Student: The target is an RNA-binding S4 domain-containing protein from Sphingomonas: MADTTLRLDQFLCFARFARTRSIAQALIGEGHIRLDGRAIHKSSAQVKVGSVLGLPVGGQVRVVRVEAIPDRRGPAPEAQACYRDLV

The starting nanobody, numbered sequentially, is: EVQLVESGGGLVQPGGSLRLSCAASGFTFNNDLMSWVRQAPGKGLEWVSYIYLGDGYTNYADSVKGRFTISRDNSKNTLYLQMNSLRAEDTASYYCARISFEEGGKVVWGQGTLVTVSS

The two are predicted to dock like this:
Amino acid sequence: MADTTLRLDQFLCFARFARTRSIAQALIGEGHIRLDGRAIHKSSAQVKVGSVLGLPVGGQVRVVRVEAIPDRRGPAPEAQACYRDLV
Amino acid sequence: EVQLVESGGGLVQPGGSLRLSCAASGFTFNNDLMSWVRQAPGKGLEWVSYIYLGDGYTNYADSVKGRFTISRDNSKNTLYLQMNSLRAEDTASYYCARISFEEGGKVVWGQGTLVTVSS
Repeated sequence: MADTTLRLDQFLCFARFARTRSIAQALIGEGHIRLDGRAIHKSSAQVKVGSVLGLPVGGQVRVVRVEAIPDRRGPAPEAQACYRDLV
Repeated sequence: EVQLVESGGGLVQPGGSLRLSCAASGFTFNNDLMSWVRQAPGKGLEWVSYIYLGDGYTNYADSVKGRFTISRDNSKNTLYLQMNSLRAEDTASYYCARISFEEGGKVVWGQGTLVTVSS
């Protein structure tokens, strides 16, 4: 059974929003990532199924719902199954 | 029951302005996300702007940045989109949407309002 939560930096890496965990940590540190509507600067913030992330992507923002907690950085289809774009 | 009703669309000449409204009912503006999304004739949906109702943080698509302004009036439970310097490529049906963080990202859409920019 997969964990019910995962650190934000690990989630961004495993779900392929960042190539590495260090890049994920840098993105979080920029203060433009939103977790359930709140600006998050803490890489250890916990992500669970049902969490809603606002993610900056080159001049637009993706708003995604977490559908599953990944246990590894797998292929792109596996990563894409872990979230759903909302708007 | 949450409902969103857009208004303010119409015909306008290039360079003109319009202000769209999205009247919300069935919830109080709180820590939700509200967004404007548009669909040009024969095209897919294009995100325009959003606002986080909790702290007022906003963002815009590059195609509208500097010309459009999203705002809200909490006392009227209404979201606005001020559209200035309109261009033909802004012609679209404009929809407002609400994403509820409390309900795990449930999205409610309005019915849309048509904006036509044409001479």

Tutor: All structures and binding outcomes here are computed predictions, not measurements.

Student: How is binding affected by F101Y and G105L in the nanobody's CDR3?

Tutor: Very negatively, in the prediction. F101 originally rests against target D36, G37 and V52, while G105 only grazes target V52 and L86. The variant has no reliable placement, so either the added hydroxyl or the leucine's bulk could be responsible.

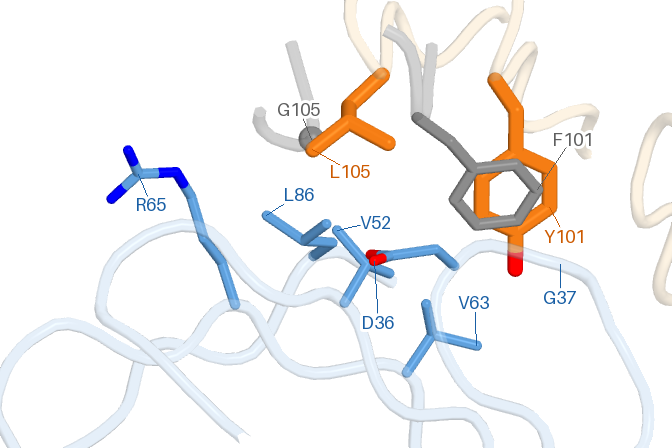
F101Y and G105L near target D36, G37, V52 and L86, with old side chains gray, new ones orange and target residues blue. Only one of the repeated predictions is pictured each time, with dashes for its possible hydrogen bonds; the text goes by what most predictions agree on, which may be fewer bonds.

Student: Is binding diminished in the CDR3 variant G104Q?

Tutor: No, it is predicted to be enhanced. Glutamine keeps the backbone hydrogen bond to target R65 and adds packing against target G50. That extra surface probably helps, although framework W47 loses contact with target Q60. This becomes the running best.

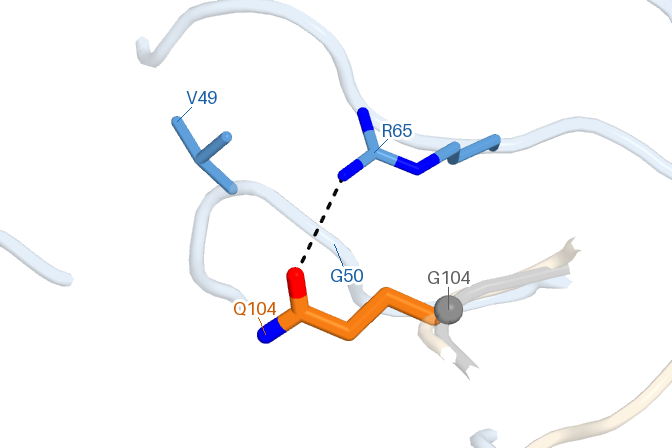
G104Q beside target V49, G50 and R65.

Student: With Y57Q and N59L in CDR2, does it still hold onto the target as well?

Tutor: Yes, and even better, according to the model. Q57 lies against target R34 as tyrosine did, but also hydrogen-bonds to it. L59 packs against target V61, which asparagine only brushed. The binder's Y50 also gains a hydrogen bond to that valine's backbone and contact with target V87. Either substitution could help, and both carry forward.

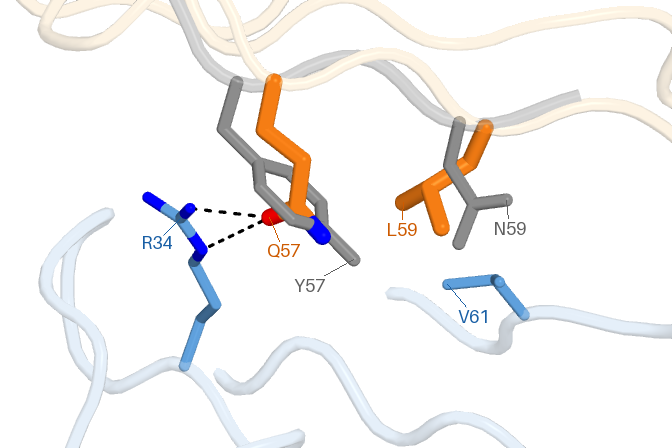
Y57Q and N59L with target R34 and V61.

Student: Rank Y52F, in CDR2, against the running best: which binds more strongly?

Tutor: The running best, by a wide predicted margin. Both rings touch target R34 and G37, but the binder's W47 contact and Y50 hydrogen bond with target V61 disappear. The hydroxyl may support this particular arrangement indirectly; the local contacts don't show how.

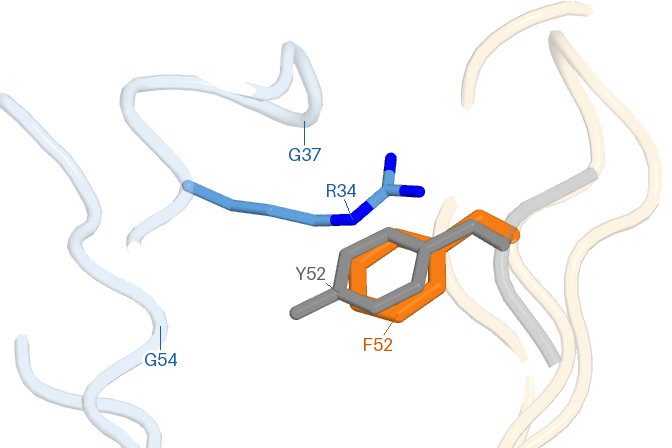
Y52F near target R34, G37 and G54.

Student: Evaluate Y52W with G105V against the running best.

Tutor: It probably underperforms badly. W52 keeps target R34 but loses G37, while V105 presses against target V52 and L86. The binder shifts, gaining target H32 through Q57, but its L33 and Y50 leave target V63. The larger side chains may be displacing it.

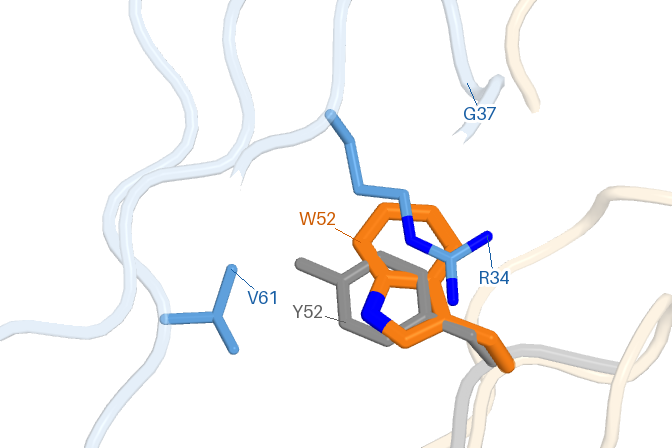
Y52W near target R34, G37 and V61, with the old binder laid onto the new pose.

Student: Does Y50F, in CDR2, do anything to binding at all?

Tutor: Not really; it is predicted to be neutral. The hydrogen bond to target V61's backbone goes, but the ring still covers target V61, V63 and V87, suggesting that nonpolar packing matters more here. The running best keeps Y50.

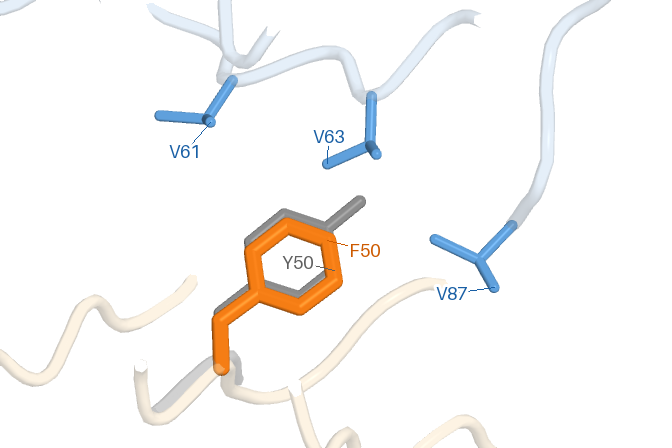
Y50F with target V61, V63 and V87.

Student: How is binding affected by Y50I, Y52W and F101L?

Tutor: Predicted binding falls steeply. I50 retains only target V61, losing the hydrogen bond and the neighboring valines. W52 adds target G54 to R34 and G37, while L101 keeps target D36 and V52 but loses G37. The aliphatic replacements may cover too little surface, though none of the substitutions is isolated.

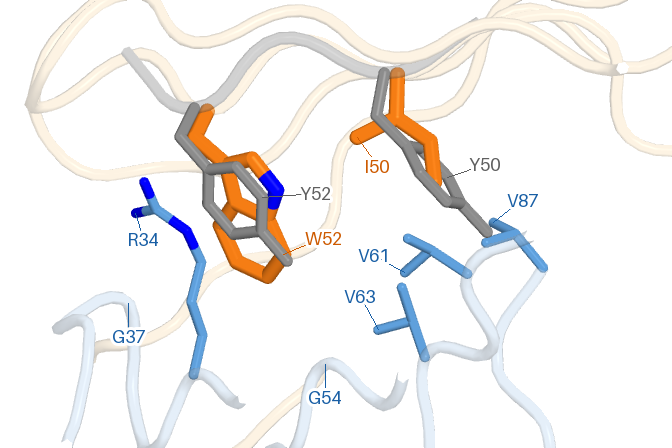
Y52W and Y50I among target R34, G37, G54, V61, V63 and V87.

Student: Is binding diminished with Y50F, Y52F and Q57F?

Tutor: No, the model has it enhanced, in a shifted pose. F50 gives up the hydrogen bond and target V63 and V87, and lies against target Q60 and V61. F52 keeps target R34 and trades G37 for P56 and V61. F57 moves from target R34 to H32, and W47 gains a backbone hydrogen bond with target Q60.

Alone, Y50F is neutral and Y52F very unfavorable, so the benefit seems to depend on F57 or the combination. Phenyl rings plausibly suit the proline and valine surface they now share. This is the new running best.

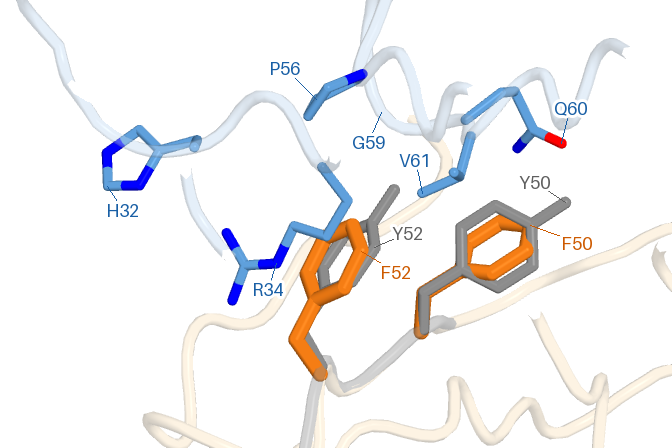
Y50F and Y52F near target H32, R34, P56, Q60 and V61, with the old binder laid onto the new pose.

Student: With F52I, F57M and CDR3's I99L, does it hold on as well as before?

Tutor: No, it is expected to hold much less well. I52 keeps target R34 but loses P56 and V61. M57 swaps target H32 for R34, and L99 swaps target V87 for L86. The pose moves and the Q60 contacts on the target go, so hydrophobicity without the same shapes seems insufficient.

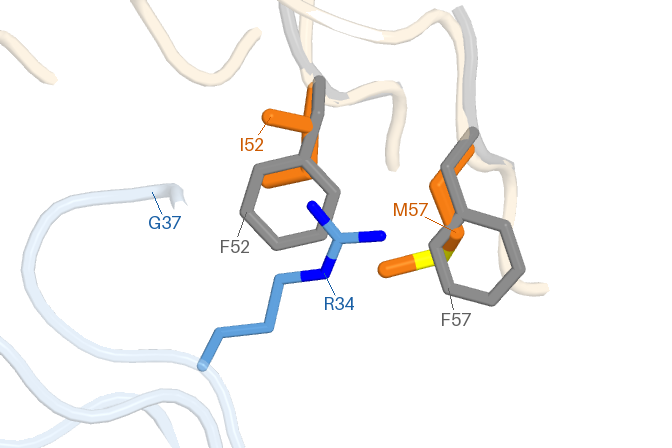
F52I and F57M near target R34 and G37, with the old binder laid onto the new pose.

Student: Rank F50Y, F52Y and F101M against the running best.

Tutor: The running best appears stronger. The tyrosines resume their earlier contacts, Y50 with the target's valines and V61 backbone, Y52 with target R34 and G37. F101 had been lying across target R34, G37, G54 and V63; M101 instead meets D36, G37 and V52. Regaining a hydrogen bond apparently doesn't compensate for the other changes.

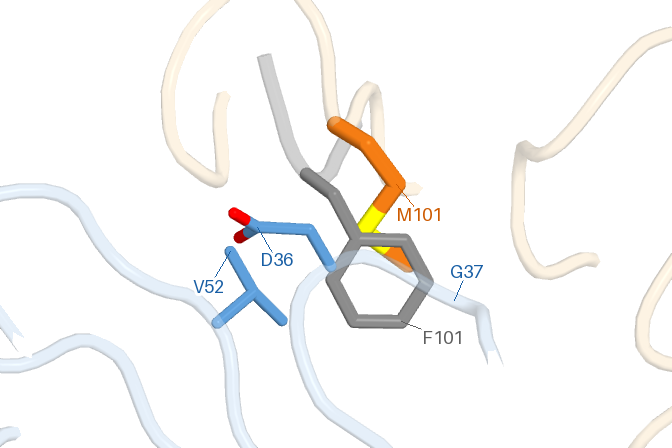
F101M near target D36, G37 and V52, with the old binder laid onto the new pose.

Student: Evaluate F101Y alone.

Tutor: It probably falls far short of the running best. Tyrosine keeps target G37 but exchanges R34, G54 and V63 for D36 and V52. The binder shifts, and W47 loses target Q60 and V87. Only a hydroxyl is added, so the site F101 occupies may lack room or a partner for it.

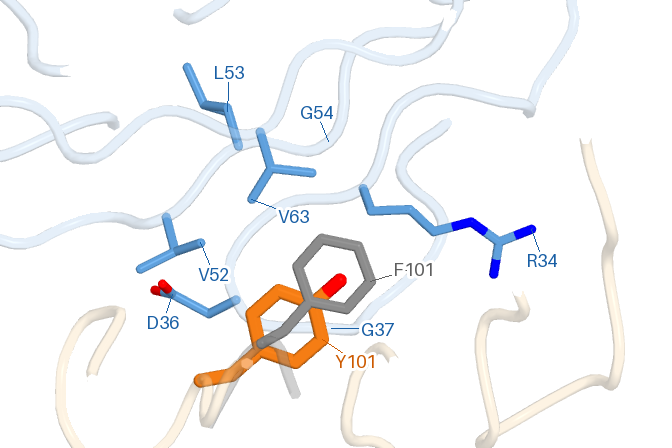
F101Y among target R34, D36, G37, V52, G54 and V63.

Student: Do L33A in CDR1, F101Y and Q104Y do anything to binding?

Tutor: Yes, they greatly weaken it in the prediction. L33 touches target V61, whereas the short alanine finds no lasting contact. Y101 again moves toward target D36 and V52 as the pose changes, and Y104 bonds to target R65 through the backbone. F101Y is damaging alone, so the other substitutions' effects remain unclear.

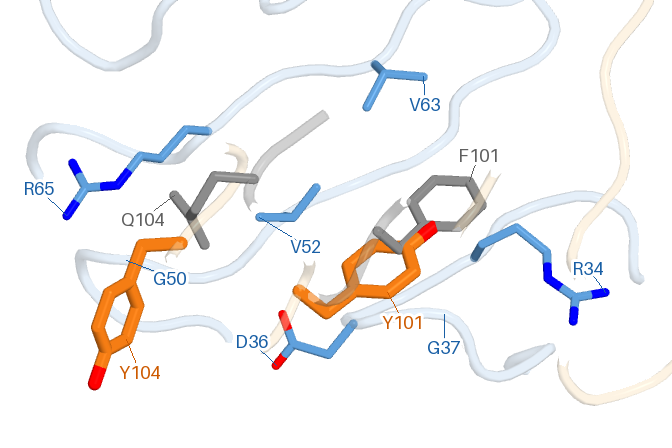
F101Y and Q104Y near target R34, D36, G37, V52 and R65.

Student: How is binding affected by L33N, F57L and L59M?

Tutor: The predicted effect is strongly negative, with no dependable docking. Before, L33 meets target V61, F57 meets target H32, and L59 meets target P56 and G59. A polar amide beside valine, or losing the ring beside histidine, could contribute.

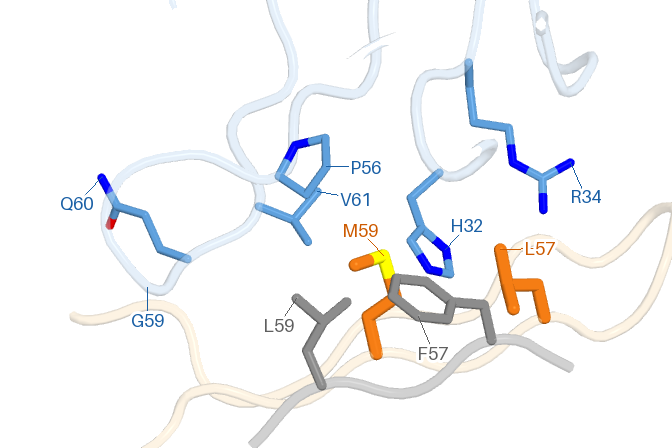
L59M and F57L near target H32, P56, G59 and V61.

Student: Is binding diminished by G105P?

Tutor: Yes, severely, the model suggests, and the binder's position becomes uncertain. G105 only skims target V63, L86 and V87. Proline may crowd them or forbid a backbone shape that CDR3 needs.

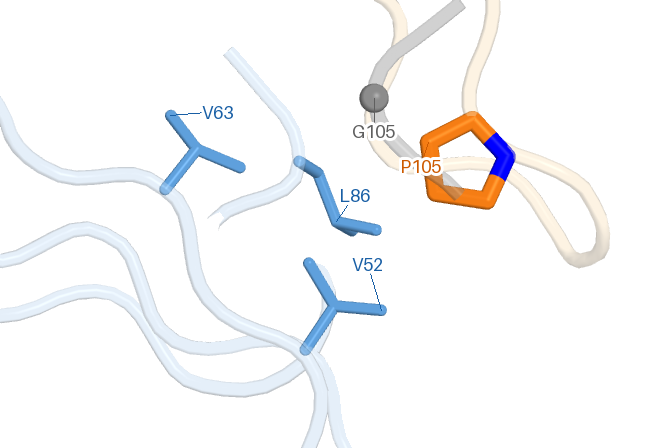
G105P near target V52, V63 and L86, with the variant laid onto the earlier design's pose.

Student: With D55N and L59A in CDR2, does it hold on as well?

Tutor: No, far less well by prediction, and no clear pose emerges. Neutral asparagine cannot keep D55's salt bridge with target R34, and alanine offers less surface than L59 to target P56 and G59. Either loss might matter.

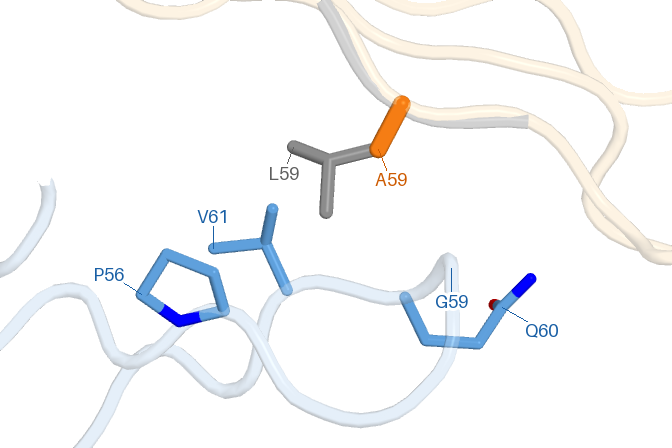
L59A near target P56, G59, Q60 and V61, with the variant laid onto the earlier design's pose.

Student: Rank F52D with Q104L against the running best.

Tutor: The running best looks far stronger computationally; the variant cannot be placed with confidence. Aspartate might suit target R34, but it replaces a ring that also covers nonpolar P56 and V61. Leucine's side chain cannot hydrogen-bond to target R65 as Q104 does.

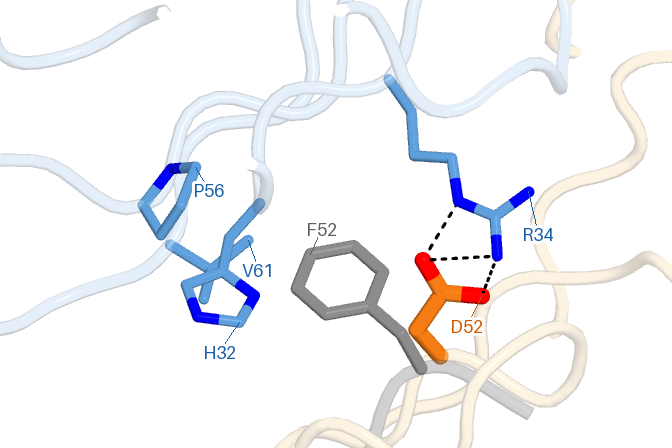
F52D near target H32, R34, P56 and V61.

Student: Evaluate N31S in CDR1, together with F52Q and L59F.

Tutor: It probably does much worse. N31's faint contact with target G37 vanishes with serine. Q52 hydrogen-bonds to target R34 and the G37 backbone but abandons P56 and V61, while F59 keeps target P56 and trades G59 for V61. In this shifted pose, new polar bonds apparently don't replace the lost packing.

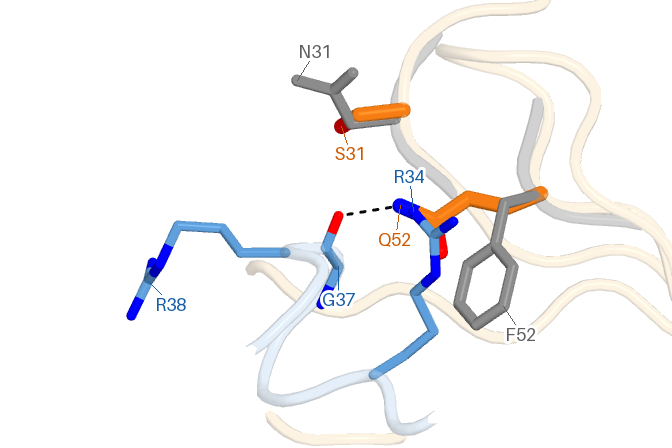
F52Q and N31S near target R34, G37 and R38, with the old binder laid onto the new pose.

Student: Do F57V, I99G and Q104H do anything to binding?

Tutor: Yes, predicted binding weakens sharply, leaving no trustworthy complex. The substitutions remove the ring at target H32, strip away the side chain at target V87, and alter the partner of target R65. Their effects can't be separated.

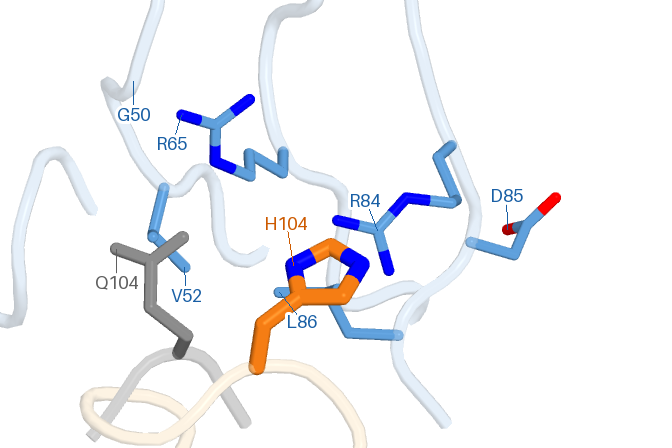
Q104H near target G50, V52 and R65, with the variant laid onto the earlier design's pose.

Student: How is binding affected by L59T and F101Q?

Tutor: Very negatively, in a prediction that leaves the binding mode unresolved. Threonine replaces the leucine at target P56 and G59, and glutamine replaces the ring across target R34, G37, G54 and V63. Smaller, more polar side chains probably suit these surfaces poorly.

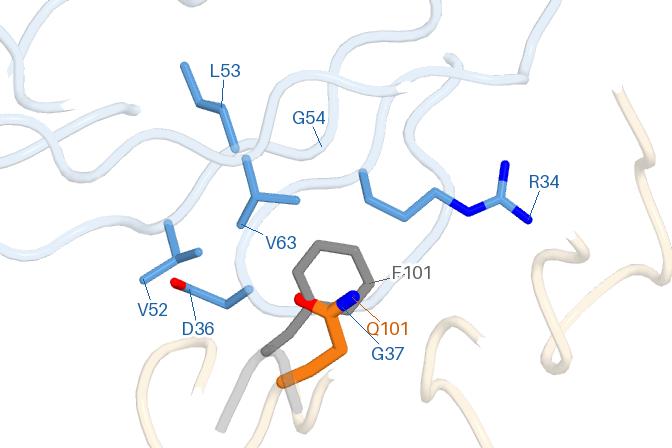
F101Q near target R34, G37, G54 and V63, with the variant laid onto the earlier design's pose.

Student: Which design is best overall?

Tutor: The one carrying Y50F, Y52F, Y57F, N59L and G104Q relative to the start. It has a confidently modelled interface and is predicted to bind far better than the starting nanobody: EVQLVESGGGLVQPGGSLRLSCAASGFTFNNDLMSWVRQAPGKGLEWVSFIFLGDGFTLYADSVKGRFTISRDNSKNTLYLQMNSLRAEDTASYYCARISFEEQGKVVWGQGTLVTVSS

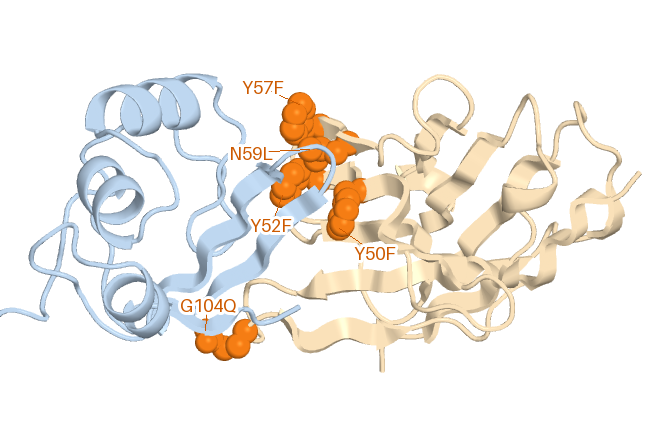
The final complex, with the target pale blue, the binder pale orange and side chains differing from the start as orange spheres.

Student: What does this target want from a binder?

Tutor: The predictions favor a largely nonpolar face with well-matched rings. F50, F52 and F57 work as a set over target Q60, V61, P56, R34 and H32, while F101 spans target R34, G37, G54 and V63. Aliphatic L33, L59 and I99 cover target V61, P56 and V87 respectively, and W47 adds contacts with target Q60 and V87. The favored design also pairs acidic D55 with target R34 and polar Q104 with target R65.

The clearest things to avoid are tyrosine at binder position 101, proline at 105, and Y52F without its accompanying CDR2 substitutions. Shrinking the nonpolar contact residues or making them polar also looks unfavorable, though that evidence comes from combined substitutions.